Interviewer: The target is a dual specificity protein phosphatase from Paramecium: MLNHNIALVMSLDNEIKDKGNLFVGGWESIKLIKDQQINAVLSAVWFGCKSLDKNVEHLIIKAEDNPNYEMSKHFEESVKFINDNLKITNVLVHCAAGISRSVCLIIAYMIKIHKIKPQDALMKIQQNRKWANPNDGFKKQLEKYYNEVIEGVQ

The starting nanobody, numbered sequentially, is: QVQLVESGGGVVQPGRSLRLSCAASGFTFDTLTMGWYRQAPGKQRELVASIIIILDEINYADSVKGRFTISRDNSKNTMYLQMNSLKPEDTAVYYCAKDARDPSGGYGTYWGQGTQVTVSS

The predicted pose of the binder on its target:
């Protein structure tokens, strides 16, 4: 399916009313930024998108969608960007198709901030974006990240 | 089997032109991003030109603006890089790349094997 609509990623903590909404998508989601009142965008692509308005906070993570690519080196920076901006705006995390790279970074956020197991985080995203599926290498990196986060909480 | 195959490289004198082609096969033609990259010896791979189709956006590296033109022919699943006014600094291996779905249903970034462009007098 080539229709890459924007999808709402619901926070497991629905009781925090002053947080913005977290969205995931592919390139098509960029066209919906204004309609969804998104003022922060994380792009997980090999190259950036220069067409965003200057008032949109924009983080570009240069990443390939390959199982051998070390996505985990971007986890902490990405989590900080998402968490900080959700305090004040809706946030979009996107890649080309909104299937693997962007989903991976959102799961890293859910692991770090909400202490959710990677598989449970993926199932949450799949409620509104059924094709969400990080590649197997990213899944392994997310499991390692989860274990590190849980050990650090103790 | 998904493949990107570059062609059109060669050895040319400064000031001449070359046209690179990137033929894509085994993909659904649903990717929204295609691009040309190059790598000179001892340097990092750098973006030369890209197309983000859904945004109607074309990007060029500053070093090639006005000299290179990226285009595509959807009917042939082919992307082109027209390289005019070539300089010795353009000497590199040129790669095409795209984000695409593989036959197993996964999604990934794919690279061609590269084609050599050498500009020397």
């Amino acid at each position: 399916m080539l229709n890459h609509n924007i999808a709402l990623v619901m926070s497991l903590d629905n009781e925090i009313k002053d947080k913005g909404n977290l969205f995931v998508g592919g390139w098509e989601s960029i066209k919906l930024i204004k309609d969804q009142q998104i003022n922060a965008v994380l792009s997980a692509v090999w190259f950036g998108c220069k067409s965003l308005d200057k008032n949109v906070e924009h983080l570009i993570i240069k990443a390939e969608d390959n199982p051998n690519y070390e996505m985990s080196k971007h986890f902490e920076e990405s989590v900080k960007f998402i968490n900080d901006n959700l305090k004040i705006t809706n946030v979009l995390v996107h890649c080309a198709a909104g299937i693997s790279r962007s989903v991976c970074l959102i799961i890293a956020y859910m692991i770090k901030i909400h202490k959710i197991k990677p598989q449970d985080a993926l199932m949450k995203i799949q409620q509104n974006r059924k094709w969400a599926n990080p590649n197997d290498g990213f899944k392994k990196q997310l499991e390692k990240y989860y274990n590190e986060v849980i050990e650090g909480v103790q | 089997q998904v493949q990107l195959v570059e062609s059109g490289g060669g050895v040319v004198q400064p000031g001449r032109s070359l046209r690179l082609s990137c033929a894509a096969s085994g993909f659904t033609f649903d990717t929204l991003t295609m691009g040309w990259y190059r790598q000179a010896p001892g340097k990092q791979r750098e973006l030369v030109a890209s197309i983000i189709i859904i945004l109607d956006e074309i990007n060029y590296a500053d070093s090639v603006k006005g000299r290179f033109t990226i285009s595509r022919d959807n009917s042939k699943n082919t992307m082109y890089l027209q390289m005019n006014s070539l300089k010795p600094e353009d000497t590199a291996v040129y790669y095409c790349a795209k984000d695409a779905r593989d036959p197993s249903g996964g999604y990934g970034t794919y690279w061609g094997q590269g084609t050599q462009v050498t500009v020397s007098s």

Designer: All structures and binding outcomes here are computed, not measured.

Interviewer: Is the first trial, L55V+D99K+T109A, tolerated without loss of affinity?

Designer: No, predicted affinity falls sharply, and no reliable pose emerges. Binder Asp99 originally forms a salt bridge with target Arg101, which lysine would probably repel. The other mutations also shorten contacting side chains, so the cause is uncertain.

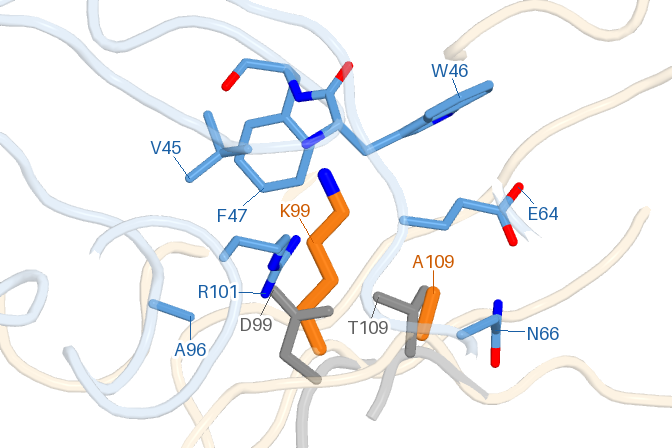
T109A and D99K overlaid on the baseline pose near target Glu64 and Arg101, with old side chains gray, new ones orange and target residues blue. Each close-up shows one of several predicted models, with close polar atoms joined by dashes; the text counts only contacts that most of the models share.

Interviewer: Does I52M+G108H+T109M outperform the baseline?

Designer: It underperforms badly in the prediction, with no settled pose. Binder Ile52 normally rests against target Trp27, and binder Thr109 hydrogen-bonds to target Asp65's backbone. Methionine lacks threonine's hydroxyl, which may matter.

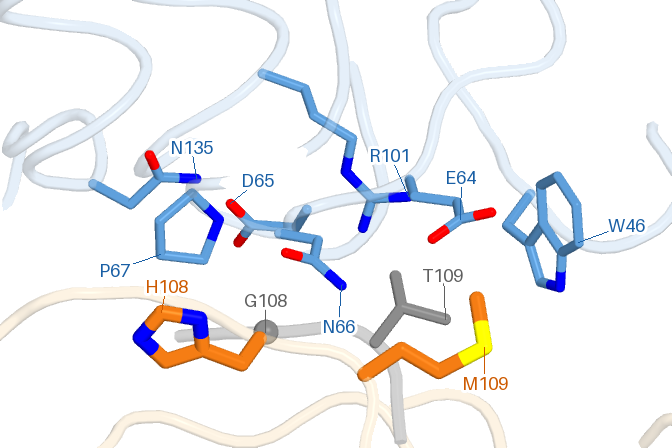
T109M and G108H near target Glu64 and Asp65.

Interviewer: After T33F+L55T+E57S, does binding go down?

Designer: Yes, predicted binding drops steeply and placement becomes uncertain. Phenylalanine may crowd target Trp27 and Phe47, which binder Thr33 touches, while threonine at binder position 55 offers target Trp27 less nonpolar surface.

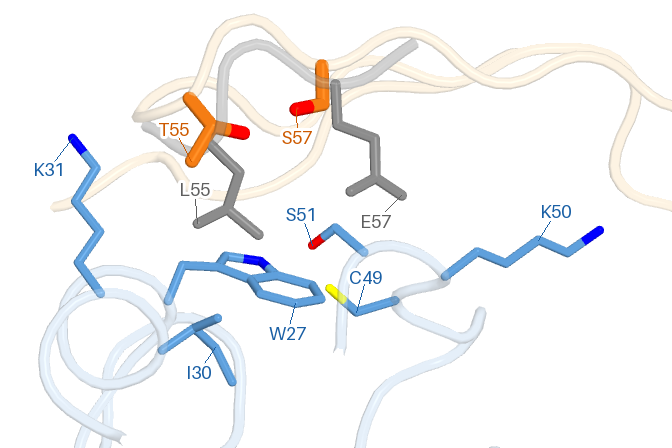
L55T and E57S overlaid on the baseline pose near target Trp27 and Lys50.

Interviewer: Might L55K+Y107D bind more poorly?

Designer: Yes, far poorer binding is expected, without a dependable pose. Lysine could repel target Lys31, and aspartate puts charge where binder Tyr107 covers the target's nonpolar Ala97 and Ile99.

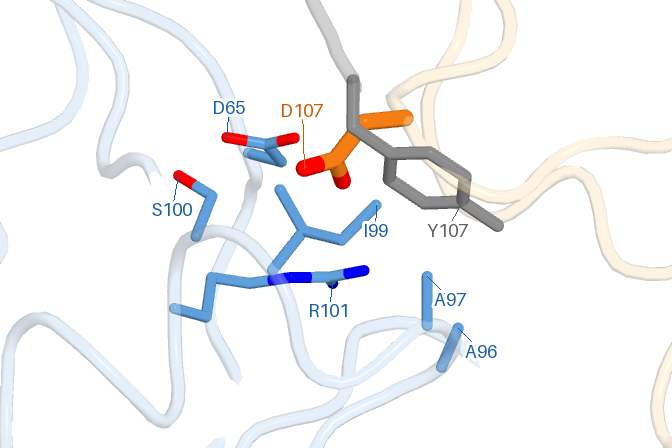
Y107D near target Ala97 and Ile99.

Interviewer: Is I52L+I54D+T109D tolerated?

Designer: No, much predicted affinity is lost, along with any clear pose. Binder Ile54 and Thr109 lie against target Glu28 and Glu64 respectively, so both aspartates may meet like charges.

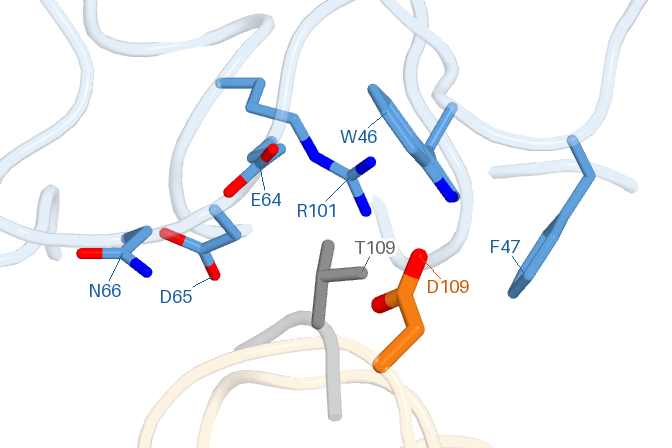
T109D near target Glu64 and Asp65.

Interviewer: Is it fair to say T33W+S50Y+G108H beats the baseline?

Designer: No, it is predicted to be far weaker, with no convincing placement. Small binder residues all become rings, and the space Thr33 occupies beside target Trp27 and Phe47 may be too tight for tryptophan.

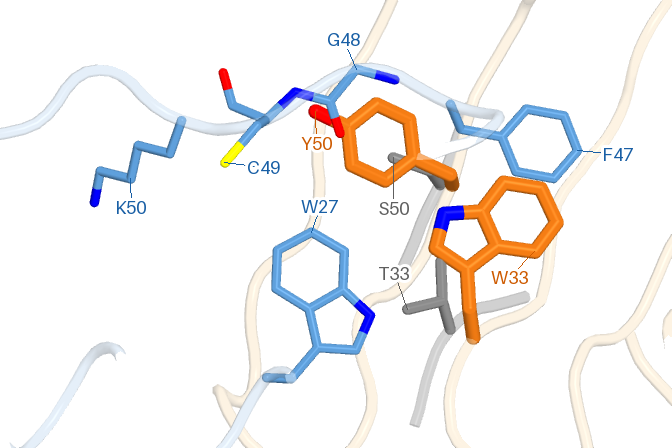
T33W and S50Y near target Trp27 and Phe47.

Interviewer: Does binding fall with T33L+D99F?

Designer: Yes, computed binding falls greatly, leaving the pose unresolved. These nonpolar side chains cannot reproduce the hydrogen bond to target Trp27 or the salt bridge to target Arg101.

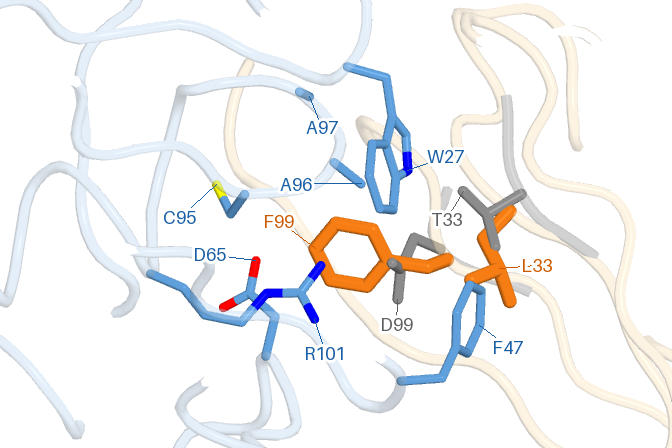
D99F and T33L overlaid on the baseline pose near target Trp27 and Arg101.

Interviewer: Should we expect weaker binding from I52Y+L55I+E57W?

Designer: Yes, much weaker binding is predicted, with no trustworthy pose. Binder Ile52 and Leu55 both press against target Trp27, and that fit may depend on shape as well as hydrophobicity.

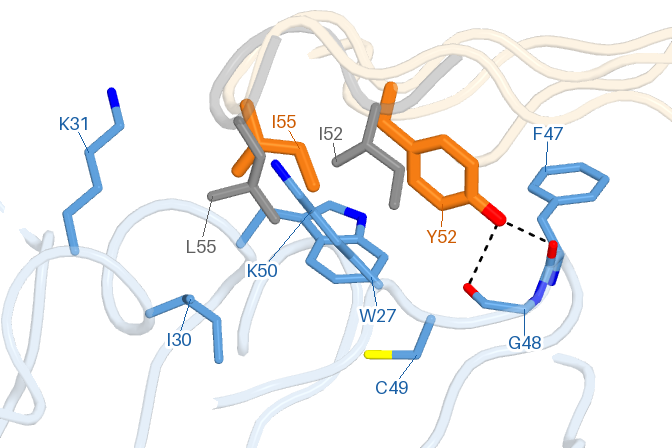
I52Y and L55I near target Trp27 and Lys31.

Interviewer: Is I58T+Y107F tolerated without losing affinity?

Designer: Yes, and predicted affinity even improves, making this the baseline. Binder Phe107 still covers target Ala97 and Ile99, and shedding the hydroxyl may suit that nonpolar patch. Binder Thr58 grazes target Lys50, whereas isoleucine had no steady contact. Either mutation could be responsible.

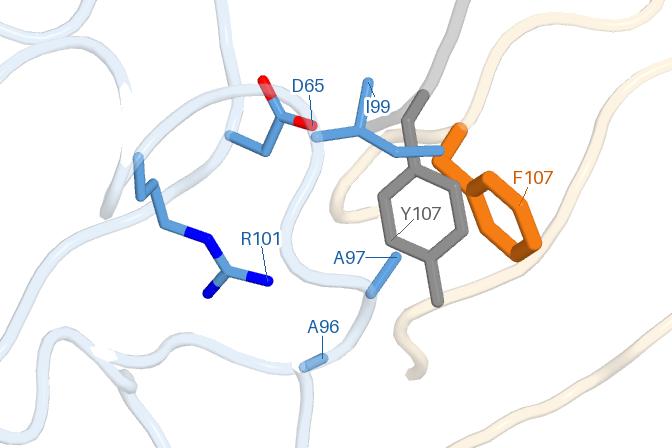
Y107F near target Ala97 and Ile99.

Interviewer: Does L32V+T33F+S50F outperform this baseline?

Designer: No, it is predicted to do far worse and has no reliable pose. In the baseline, binder Thr33 and Ser50 both touch target Phe47, so added rings may collide there. Valine may also shorten the reach to target Ala96 and Ala97.

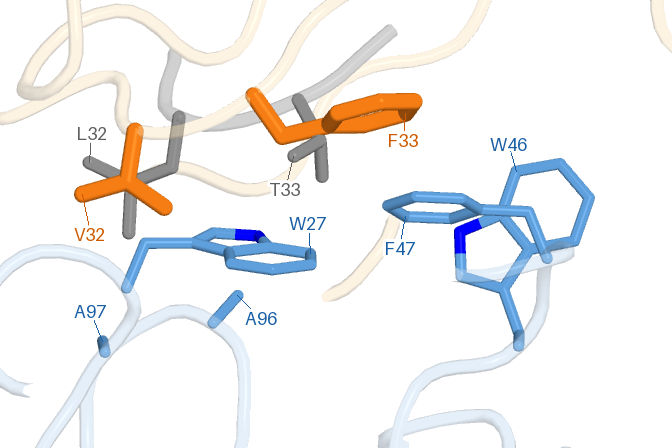
T33F and L32V near target Phe47 and Ala96.

Interviewer: After G35Y+I52Y+F107W, does binding decline?

Designer: Yes, modelled binding declines heavily, with placement unclear. Each mutation adds bulk, beside target Phe47, Trp27 and Ile99 respectively, so crowding is plausible.

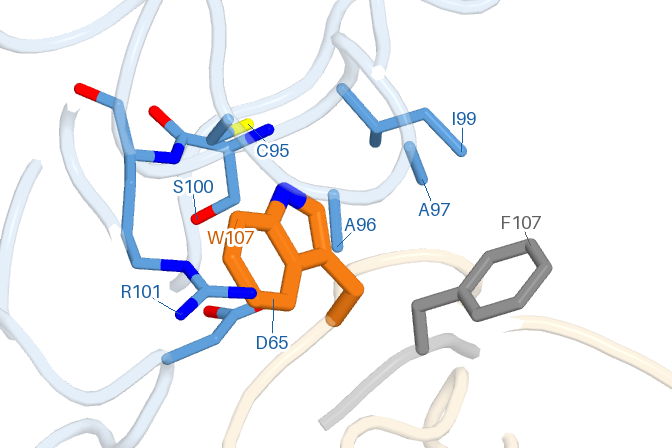
F107W overlaid on the baseline pose near target Ala97 and Ile99.

Interviewer: Might L55P+A97E+K98F bind less well?

Designer: Yes, far poorer binding is expected, and no pose stands out. Binder Ala97 sits against target Phe47, where glutamate could bury a charge. Proline may distort the binder loop facing target Trp27.

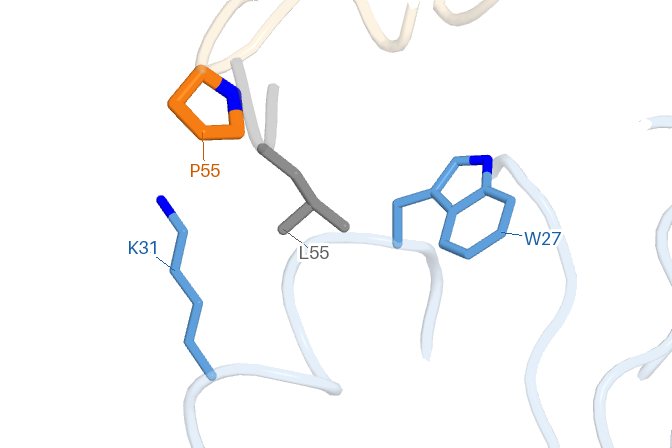
L55P overlaid on the baseline pose near target Trp27 and Lys31.

Interviewer: Is affinity preserved with L55Q+T58V+D99E?

Designer: No, predicted affinity is lower. Binder Glu99 keeps the salt bridge to target Arg101 but shifts from target Ala96 to Phe47. Binder Gln55 still meets target Trp27, trading Lys31 for Ile30, and binder Val58 still grazes target Lys50. Glutamate's length or glutamine's polarity may outweigh contacts gained elsewhere.

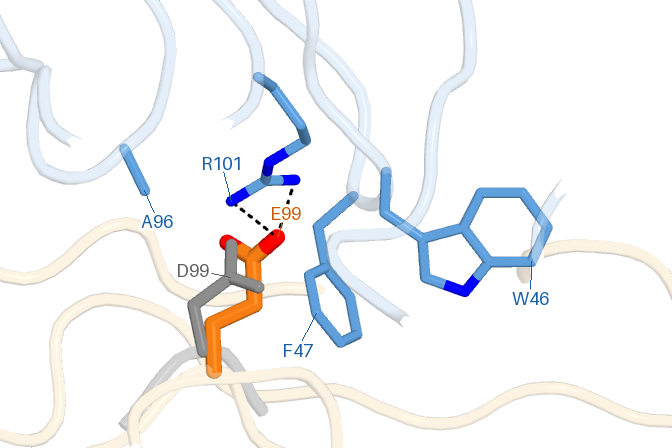
D99E near target Phe47, Ala96 and Arg101.

Interviewer: Would you say T33G+I53S+I54V outperforms the baseline?

Designer: Yes, it is predicted to bind better and becomes the baseline. Binder Gly33 only brushes target Trp27 and Phe47, while binder position 53 still has no steady contact. Binder Val54 keeps target Trp27 and regains the starting design's contacts with Glu28 and Lys31. Hydrogen bonds also appear from binder Ser50 to target Phe47's backbone, and from binder Thr58's backbone to target Lys50. Less bulk may let the loops settle closer, though no mutation is isolated.

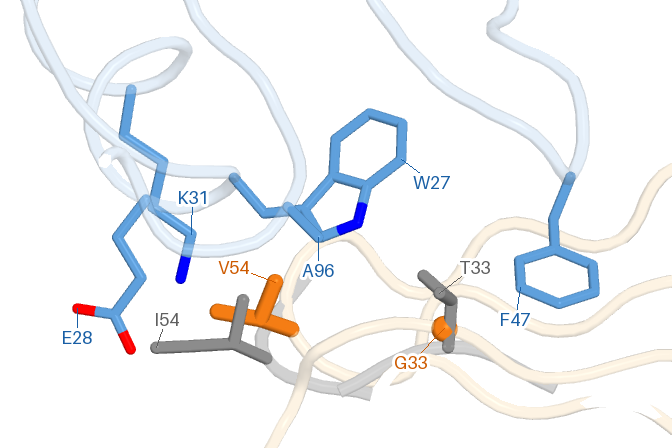
I54V and T33G near target Trp27, Glu28 and Phe47.

Interviewer: Does binding go down after G33M+G35W?

Designer: Yes, predicted binding plunges, with no dependable pose. Both binder glycines skim target Phe47, and large side chains probably take the room its ring needs.

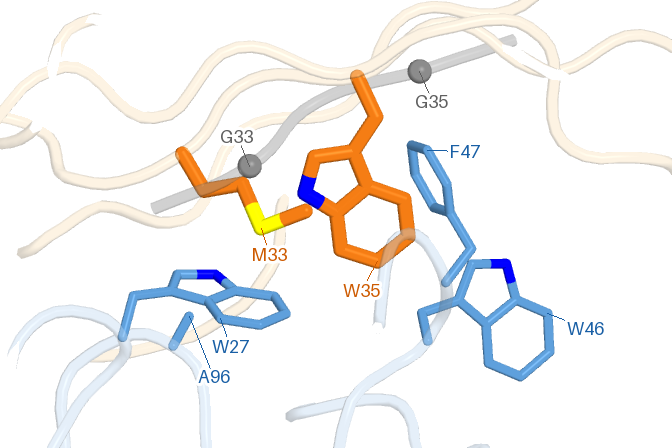
G33M and G35W near target Trp27 and Phe47.

Interviewer: Might L32I+G33D+D99S bind more weakly?

Designer: Yes, much weaker binding is expected. Binder Ser99 loses the salt bridge to target Arg101, and binder Ile32 leaves target Ala96 and Ala97. Binder Asp33 gains a hydrogen bond to target Trp27, and contacts rearrange around binder Phe107 and Thr109, apparently without compensating.

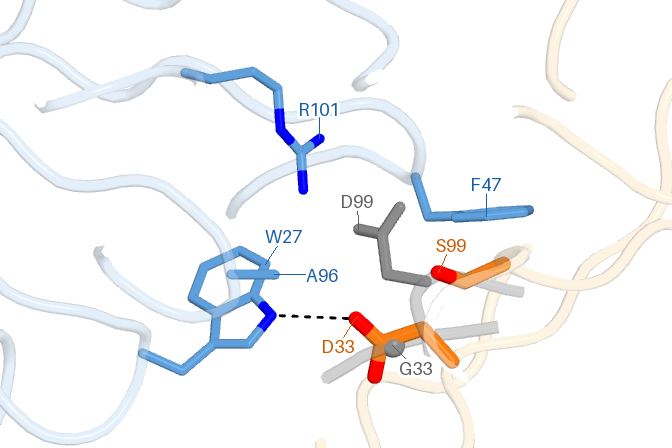
G33D and D99S near target Trp27 and Arg101.

Interviewer: Is L32W+G33P+L55P tolerated?

Designer: No, the predicted loss is large and the pose uncertain. Prolines restrict the backbone and may bend both binder loops beside target Trp27, while tryptophan may overfill leucine's place against target Ala96 and Ala97.

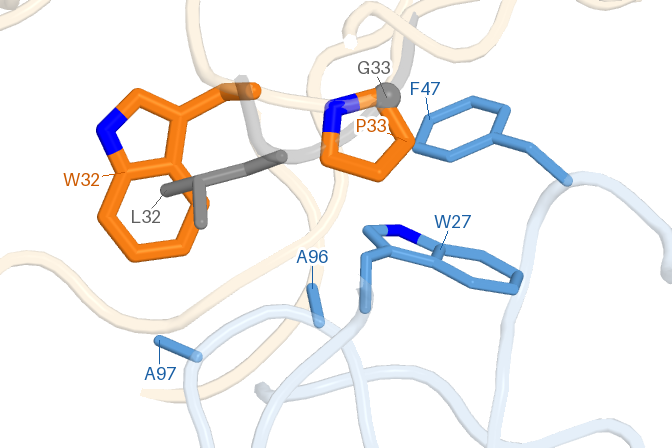
L32W and G33P overlaid on the baseline pose near target Trp27 and Ala96.

Interviewer: Does F29S+L32Y+A100G beat the baseline?

Designer: Yes, predicted binding improves, and these mutations are kept. Binder Tyr32 retains leucine's packing against target Ala96 and Ala97 and adds a backbone hydrogen bond to target Trp27. Binder Asn59 now meets target Gly48. Binder positions 29 and 100 make no steady contact before or after, but could contribute through loop shape.

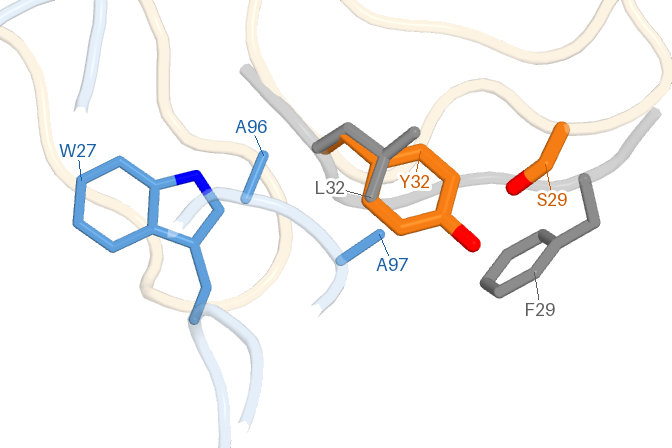
L32Y and F29S with target Trp27, Ala96 and Ala97.

Interviewer: Which design is best overall?

Designer: The one carrying F29S+L32Y+T33G+I53S+I54V+I58T+A100G+Y107F, predicted to bind far better than the start, with a confidently modelled interface: QVQLVESGGGVVQPGRSLRLSCAASGFTSDTYGMGWYRQAPGKQRELVASIISVLDETNYADSVKGRFTISRDNSKNTMYLQMNSLKPEDTAVYYCAKDGRDPSGGFGTYWGQGTQVTVSS

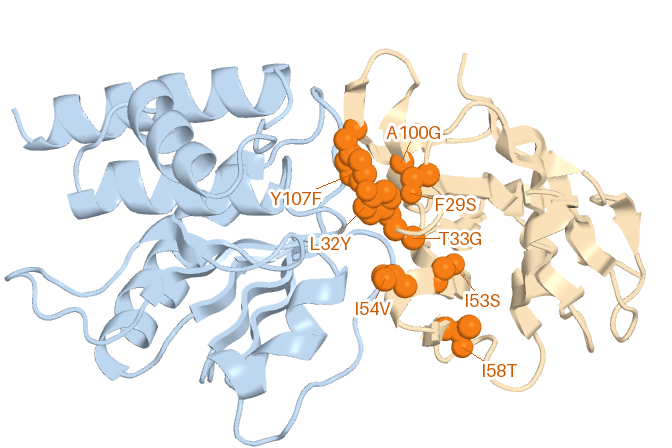
The final complex, with the target pale blue, the binder pale orange and side chains changed from the start as orange spheres.

Interviewer: What does this target want from a binder?

Designer: The predictions favor nonpolar cover for its aromatic residues. Binder Ile52, Val54 and Leu55 meet target Trp27, binder Tyr37 and Trp111 meet target Trp46, and binder Tyr37, Leu47 and Ala97 meet target Phe47. Glycines at binder positions 33 and 35 seem to leave room for the target's rings.

They also favor binder Tyr32 and Phe107 over the target's Ala96, Ala97 and Ile99 patch, with short polar side chains as anchors: binder Asp99 pairs with target Arg101, while binder Ser50 and Thr109 hydrogen-bond to the target backbone.

Because mutations always come in groups, individual preferences remain inferences. Still, the predictions argue against bulk at binder positions 33, 35 and 50, proline in the contacting loops, charge against nonpolar patches or like charges, and replacing binder Ile52, Leu55, Asp99 or Thr109.